Client: What chemical problem does this site pose?

Consultant: The target, a cyclic nucleotide-binding domain-containing protein from Pseudomonadota, mixes aromatic rings, acidic side chains and exposed backbone. A binder must cover greasy surfaces without stranding polar groups away from water.

Client: Here is the target: MKRPTLIACAALLPLLAACDTRQPPLDASITTRSTTMEPTVTYLHLLKHTPFFTSLTTAQLRWVIGHSHEWEARAGTAVAQCDDGATDRQDQAMWILLDGGWQIEAAGHAYPSDHASAGKWFSAAVTERSCRVVTTEHSYVMKIERADFDAMLAQGFAFGPHVDAGRRYYNELFTAAAELAK

And the starting nanobody: EVQLVESGGGLVQPGGSLRLSCAASGFPSSSVHIIGWVRRAPGKGEELVAYILLSSGKTWYADSVKGRFTISADISKNTAYLQMNSLRVEDTAVYYCARVVVIGDEPGAEEYWGQGTLVTVSS

Here is the predicted structure of the unmutated complex.
């Protein structure tokens, strides 16, 4: 289970002295709330404001959280790589930039993106040419395995506009990179 | 065993200040990405007050606290802080420290909360 409830039973007593003692003293709600926190409030808020995920419901976002991997990446971290002509043998997972920036390195050139641009996701499936995806600053990146991403699409997760925009961006990028490889 | 322990709550008059602390222990050596503060006022649901993205240092604040509250973190002490200035009666709540933990090669991020610290703003 990825979200254990922490049990931290310290310091129940010091603050009760501030209460008006003439009121009904039965405030059992203070002692019963130690275990009832919903575990994803902060992370759901971050994802709801990440451009790739703004169209998803809360239930869909919880599915994403349970079927994704995330990393903090320093600037200069190679996130993904493409080998010439190897699309079927490469990891075709979806990489999503949650915060920060990265660039596609192809044909000796660099094509930067951020978490709000068409290049905010990447998959090695977009090209048969050599490339690297490298962070340009401290970044927060998410990986969704291809099978899990396909399951999300089959369940109606509304990623389509972002995927379509990114495919157009990568088609233009790798066309330009092919011209420069001469 | 992971623990988050909030401290620094108490009774304060309107216009006063408090500094909440959140000490973490027992977390794995995997990276920690997000530290946040959530509050629950009597008879109300939870409200995300502020968070900090440790990777970039970027912060976010609820409109109700902008300009009055400041979140910070000291990574070397594994501690986060919420400086609360110009406190108002409506800031009365139990304040919880939240920590989003990423284990790397495990699916999903995990979010842990402490048991909370009570802040009462009353004349």
């Amino acid at each position: 289970m990825k979200r254990p409830t922490l049990i931290a039973c310290a310091a129940l007593l010091p603050l009760l002295a501030a209460c008006d003692t003439r009121q009904p003293p039965l405030d059992a709600s203070i002692t019963t709330r130690s275990t009832t926190m919903e575990p994803t409030v902060t992370y759901l808020h971050l994802l709801k404001h990440t451009p790739f995920f703004t169209s998803l419901t809360t239930a869909q976002l919880r599915w994403v959280i349970g079927h994704s991997h995330e990393w903090e990446a320093r600037a200069g971290t190679a996130v993904a790589q493409c080998d010439d002509g190897a699309t079927d043998r490469q990891d075709q997972a979806m990489w999503i930039l949650l915060d920060g920036g990265w660039q596609i390195e192809a044909a000796g050139h660099a094509y930067p993106s951020d978490h709000a641009s068409a290049g905010k996701w990447f998959s090695a499936a977009v090209t048969e040419r050599s490339c690297r995806v490298v962070t340009t600053e401290h970044s927060y990146v998410m990986k969704i395995e291809r099978a899990d991403f396909d399951a999300m699409l089959a369940q109606g997760f509304a990623f389509g506009p972002h995927v379509d925009a990114g495919r157009r961006y990568y088609n233009e990028l790798f066309t330009a990179a092919a011209e420069l490889a001469k | 065993e992971v623990q988050l322990v909030e401290s620094g709550g108490g009774l304060v008059q309107p216009g006063g200040s408090l500094r909440l602390s959140c000490a973490a222990s027992g977390f794995p050596s995997s990276s920690v990405h997000i530290i946040g503060w959530v509050r629950r006022a009597p008879g109300k649901g939870e409200e995300l007050v502020a968070y900090i993205l440790l990777s970039s240092g970027k912060t976010w604040y609820a409109d109700s606290v902008k300009g009055r509250f400041t979140i910070s973190a000291d990574i070397s002490k594994n501690t986060a802080y919420l400086q609360m200035n110009s406190l108002r009666v409506e800031d009365t709540a139990v304040y919880y420290c939240a920590r989003v933990v990423v284990i790397g090669d495990e699916p999903g991020a995990e979010e842990y909360w402490g048991q909370g610290t009570l802040v009462t703003v009353s004349s």

Consultant: Numbering runs sequentially along each chain, not by an antibody scheme. Every structure and outcome here is computed rather than measured.

Client: If built, would a variant with glycine 108 to glutamate and glutamate 111 to leucine beat the start?

Consultant: Probably not; it is predicted to fall far short. In the starting CDR3 loop, Gly108 hydrogen-bonds backbone to backbone with target Ile65 and Ser68, while Glu111 bonds to the target backbone from Val41 to Tyr43. Leucine's side chain cannot hydrogen-bond, but the variant has no reliable placement, and neither substitution can be blamed alone.

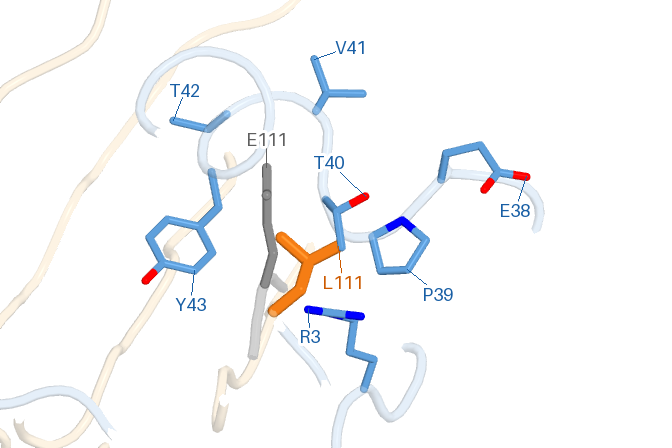
Glutamate 111 to leucine, overlaid on the earlier pose near target Val41 to Tyr43, with the old side chain gray, the new orange and the target blue. Each close-up shows one of several predicted models, with close polar atoms joined by dashes; some don't hold up in repeat predictions, and the text doesn't count them.

Client: Is glutamate 111 to tryptophan expected to give tighter binding, and so worth synthesizing?

Consultant: No, it is predicted to bind far worse. No dependable complex emerges. Glutamate's carboxylate likely caps the target helix beginning at Val41, accepting hydrogen bonds as a bulky indole cannot.

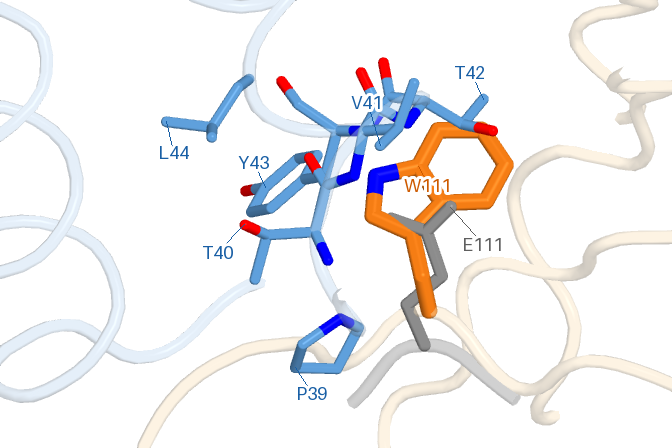
Glutamate 111 to tryptophan, overlaid on the earlier pose near target Pro39 to Leu44.

Client: Do isoleucine 103 to glycine and glutamate 106 to arginine strengthen modelled binding?

Consultant: Yes, stronger binding is predicted, making this the best design so far. Position 103 has no lasting contact either way, and Arg106 only grazes target Ser68 and His69, much as glutamate grazed His69. Loop flexibility or charge may matter, but these contacts explain little.

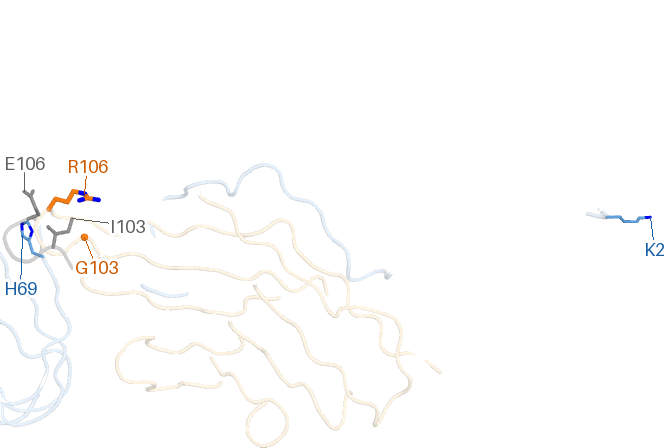
Isoleucine 103 to glycine and glutamate 106 to arginine, with target Lys2 and His69.

Client: Would adding valine 32 to asparagine and alanine 109 to tyrosine beat that?

Consultant: Probably not; it is expected to fall far short. Binder Val32 rests against target Trp71, Glu72 and Tyr140, and binder Ala109 against target Tyr43. The variant cannot be placed reliably; added polarity at 32 or crowding at 109 could be responsible.

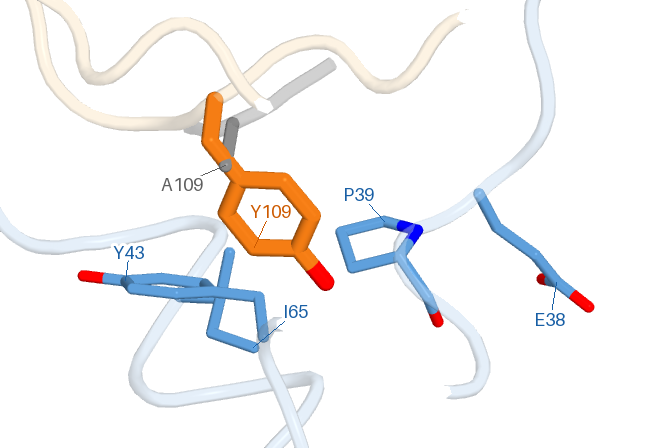
Alanine 109 to tyrosine, overlaid on the earlier pose near target Tyr43 and Ile65.

Client: Is serine 31 to isoleucine, with isoleucine 34 to leucine and tyrosine 51 to proline, worth making?

Consultant: No, it is expected to bind worse. Ile31 reaches target Glu72, but position 34 trades target Tyr43 for Thr42 and Leu46, which position 51 leaves for His45. Proline removes an aromatic ring and may strain the strand, though its effect is not isolated.

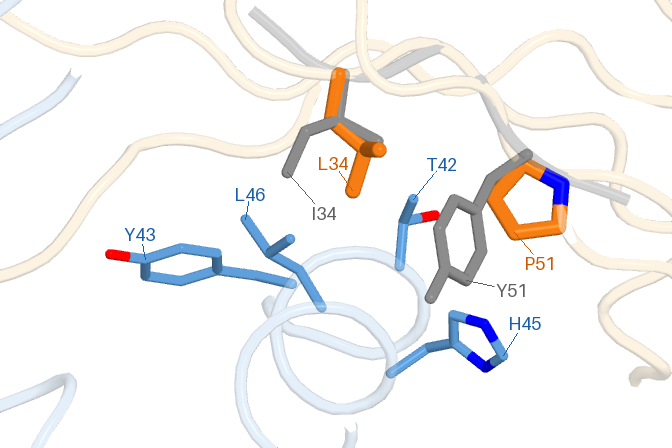
Isoleucine 34 to leucine and tyrosine 51 to proline near target Thr42, Tyr43, His45 and Leu46, with the old binder overlaid on the new pose.

Client: Do isoleucine 34 to proline and arginine 106 to serine tighten computed binding?

Consultant: No, predicted binding weakens. Position 34 again swaps target Tyr43 for Thr42 and Leu46, and Ser106 merely brushes target His69. Either proline's constrained backbone or the lost charge might be the cost.

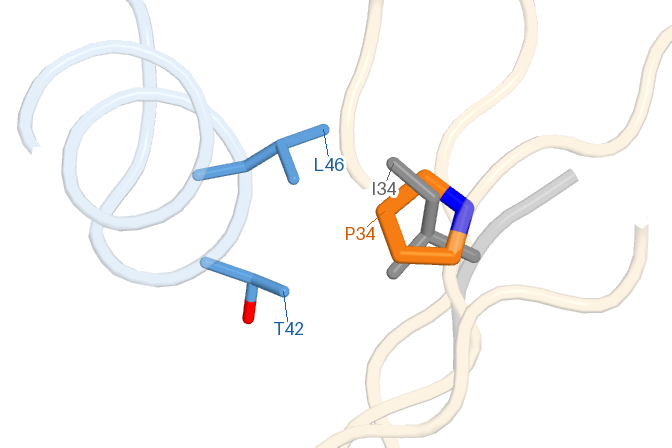
Isoleucine 34 to proline near target Thr42 and Leu46, with the old binder overlaid on the new pose.

Client: Would histidine 33 to leucine, serine 55 to threonine and valine 102 to leucine beat the best design so far?

Consultant: Yes, they are predicted to, and all three carry forward. The binder shifts, and Leu33 meets target Tyr43, Leu46 and Tyr140, where histidine had no stable contact. Position 55 exchanges a hydrogen bond to target Glu72 for contact with His138. Position 102 leaves target Tyr43, keeps Glu70 and adds Trp71, Glu72 and Tyr140. Better coverage of aromatic surface plausibly helps, but the credit is shared.

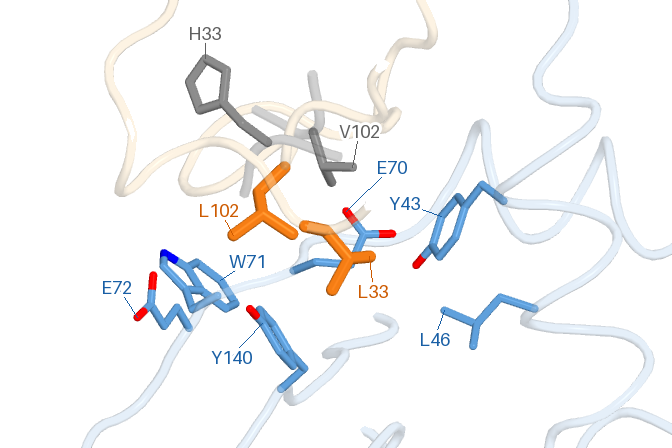
Histidine 33 to leucine and valine 102 to leucine, with target Tyr43, Trp71 and Tyr140.

Client: Is proline 107 to glycine worth synthesizing?

Consultant: No, it is predicted to bind worse. Pro107 lies against target His67 and His69, whereas glycine only skims His69 to Trp71. The binder moves, and its Lys58 loses a salt bridge to target Asp99. Proline's rigidity may hold the loop in shape.

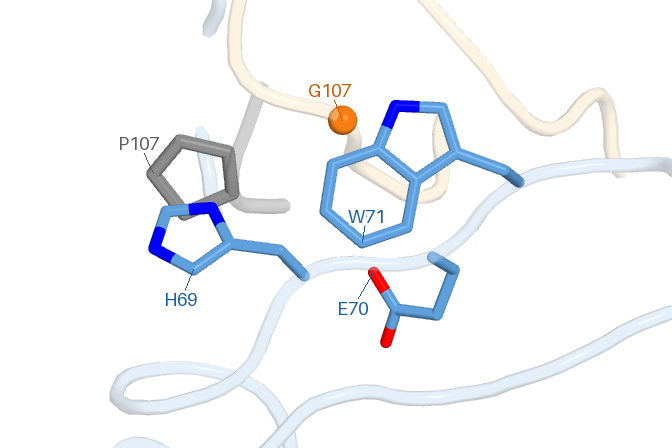
Proline 107 to glycine near target His69 to Trp71, with the old binder overlaid on the new pose.

Client: Does arginine 106 to glutamate bring stronger predicted binding?

Consultant: No, modelled binding weakens. Both residues only brush target Ser68 and His69, but the pose shifts, separating binder Leu4 from target Thr35 and breaking the backbone bond between binder Glu111 and target Glu38. Arginine's advantage seems indirect, perhaps electrostatic.

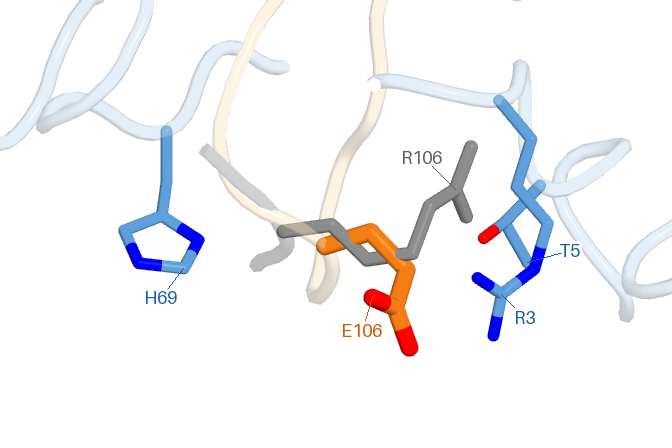
Arginine 106 to glutamate with target Arg3, Thr5 and His69, the old binder overlaid on the new pose.

Client: If built, would leucine 33 to valine outperform the best design so far?

Consultant: Yes, it is expected to, so it is kept. Val33 gives up target Tyr43 and Leu46 but retains Tyr140. Binder Ile34 turns from target Thr42 and Tyr43 to Tyr140, and binder Thr55 gains a backbone hydrogen bond to target His138. The smaller side chain may let its neighbours settle closer.

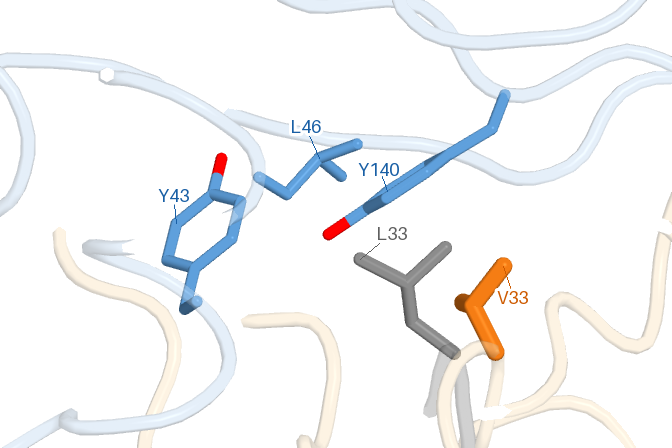
Leucine 33 to valine, with target Tyr43, Leu46 and Tyr140.

Client: Is threonine 55 to serine worth making?

Consultant: No, it is expected to bind far worse. In CDR2, Thr55 hydrogen-bonds to target Asp99 and His138 and nestles against His138 to Tyr140. Serine bonds to target Glu72 and His138 instead, and binder Ser56 loses its hold on Asp99. Threonine's methyl group may both fill space and orient the loop.

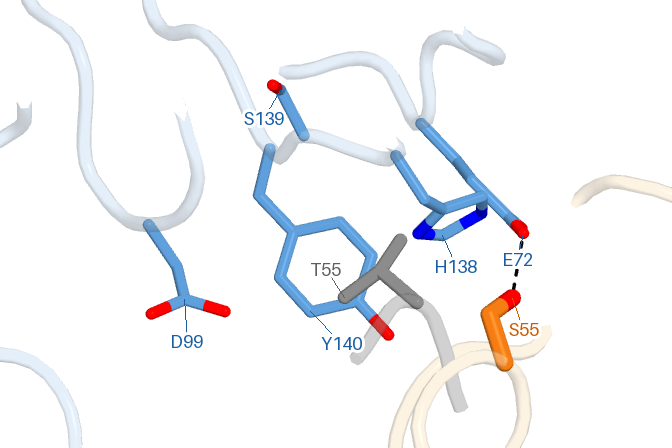
Threonine 55 to serine, with target Glu72, Asp99 and His138 to Tyr140.

Client: Does threonine 55 to serine with arginine 106 to glutamate strengthen modelled binding?

Consultant: No, predicted binding weakens greatly. Ser55 touches target His138 and Tyr140 but loses Asp99, while Glu106 only grazes target His69. Binder Leu4 again parts from target Thr35.

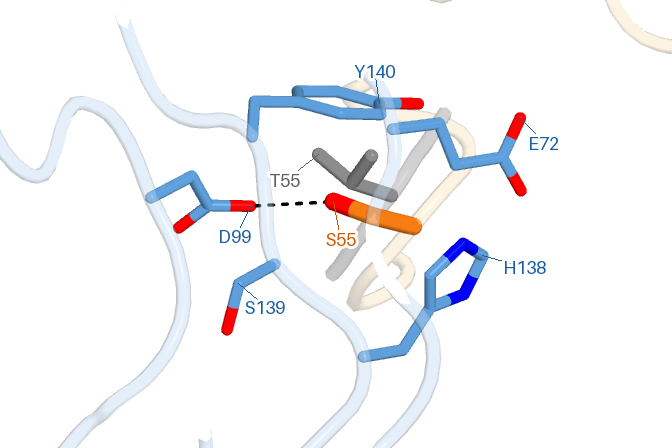
Threonine 55 to serine, with target Asp99, His138 and Tyr140.

Client: Would threonine 55 to serine with leucine 102 to valine beat the best design so far?

Consultant: Probably not; it is expected to fall short. Ser55 keeps threonine's hydrogen bonds but loses target Tyr140, and Val102 no longer reaches target Glu72, so packing seems to matter too. The contacts do not clearly explain why the pair costs less than serine alone.

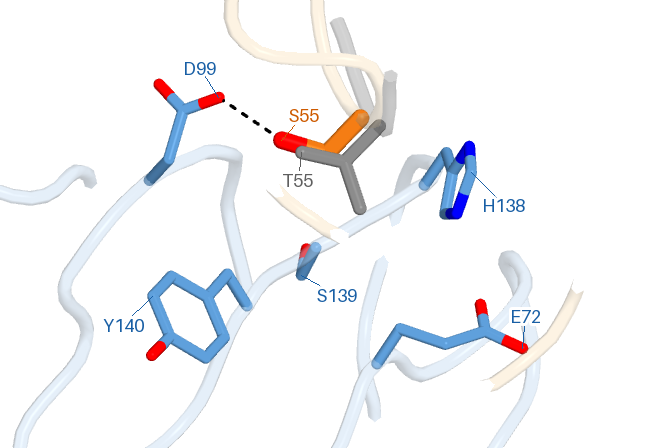
Threonine 55 to serine, with target Asp99 and His138 to Tyr140.

Client: Is threonine 55 to serine with glycine 104 to glutamate worth synthesizing?

Consultant: No, it is predicted to bind far worse. Gly104's backbone bonds to target His69 and Glu70, whereas Glu104 has no lasting contact in the shifted pose. Ser55 keeps target Asp99 but loses Ser139. Glycine may permit a close approach, though serine alone is already very costly.

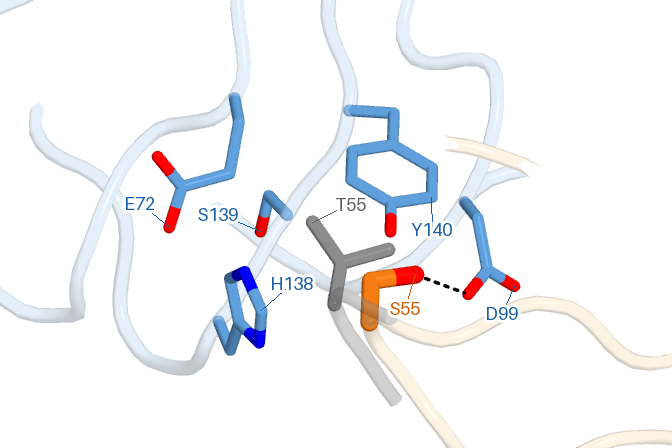
Threonine 55 to serine, with target Asp99, Ser139 and Tyr140.

Client: With Val33 now in the binder, does arginine 106 to glutamate alone tighten predicted binding?

Consultant: No, computed binding weakens again. Glu106 skims only target His69, and binder Ile34 loses target Tyr140. Such faint local contacts leave the cause unclear.

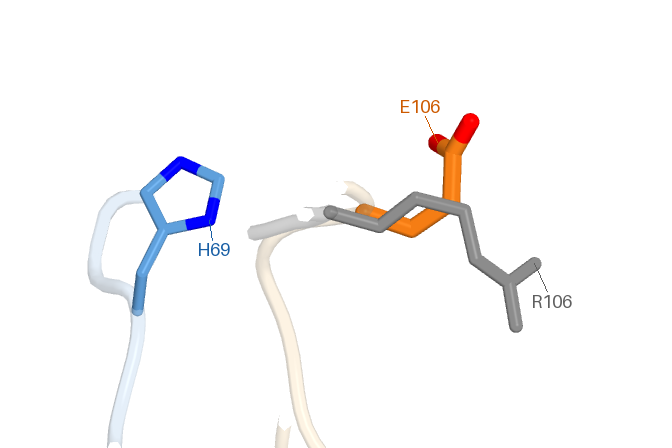
Arginine 106 to glutamate, with target His69.

Client: Would combining threonine 55 to serine, leucine 102 to valine and arginine 106 to glutamate do better?

Consultant: Probably not; it is predicted to fall far short. Ser55 loses target Tyr140, Val102 loses target Glu72, and Glu106 stays peripheral. New backbone bonds to target Glu70 apparently do not compensate. As in every return to Ser55, binder Ile34 also leaves Tyr140.

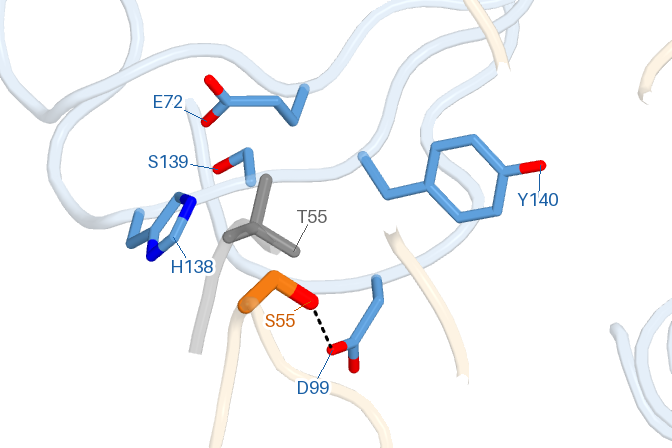
Threonine 55 to serine, with target Glu72, Asp99 and Tyr140.

Client: Which design is best overall?

Consultant: The one carrying Val33, Thr55, Leu102, Gly103 and Arg106. It is predicted to bind far better than the start, with a confidently modelled interface: EVQLVESGGGLVQPGGSLRLSCAASGFPSSSVVIIGWVRRAPGKGEELVAYILLTSGKTWYADSVKGRFTISADISKNTAYLQMNSLRVEDTAVYYCARVVLGGDRPGAEEYWGQGTLVTVSS

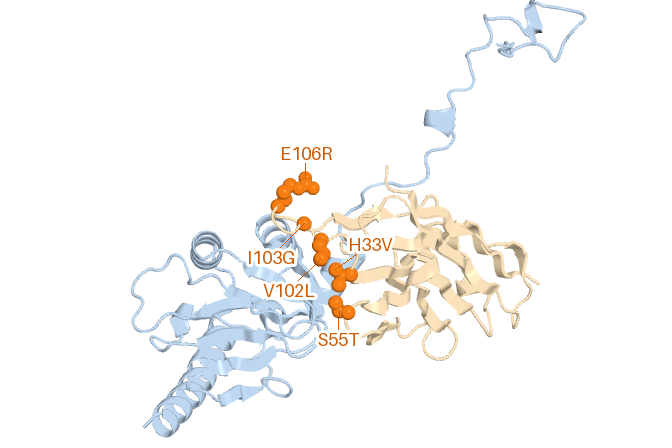
The final complex, with the target pale blue, the binder pale orange and side chains that differ from the start as orange spheres.

Client: What does this target want from a binder?

Consultant: The predictions favor glutamate at 111 against the start of the target's Val41 helix, and threonine at 55 between target Asp99 and His138 to Tyr140. Around target Tyr140 they favor well-sized aliphatic groups: the binder's Val33, Ile34 and Leu102. In CDR3 they prefer arginine over glutamate at 106 and proline at 107, with glycines at 104 and 108 supplying backbone bonds. They disfavor hydrophobic replacements at 111 and serine at 55. On the weaker evidence of combined substitutions, they also argue against proline at 34 or 51, asparagine at 32, glutamate at 104 or 108, and bulk at 109.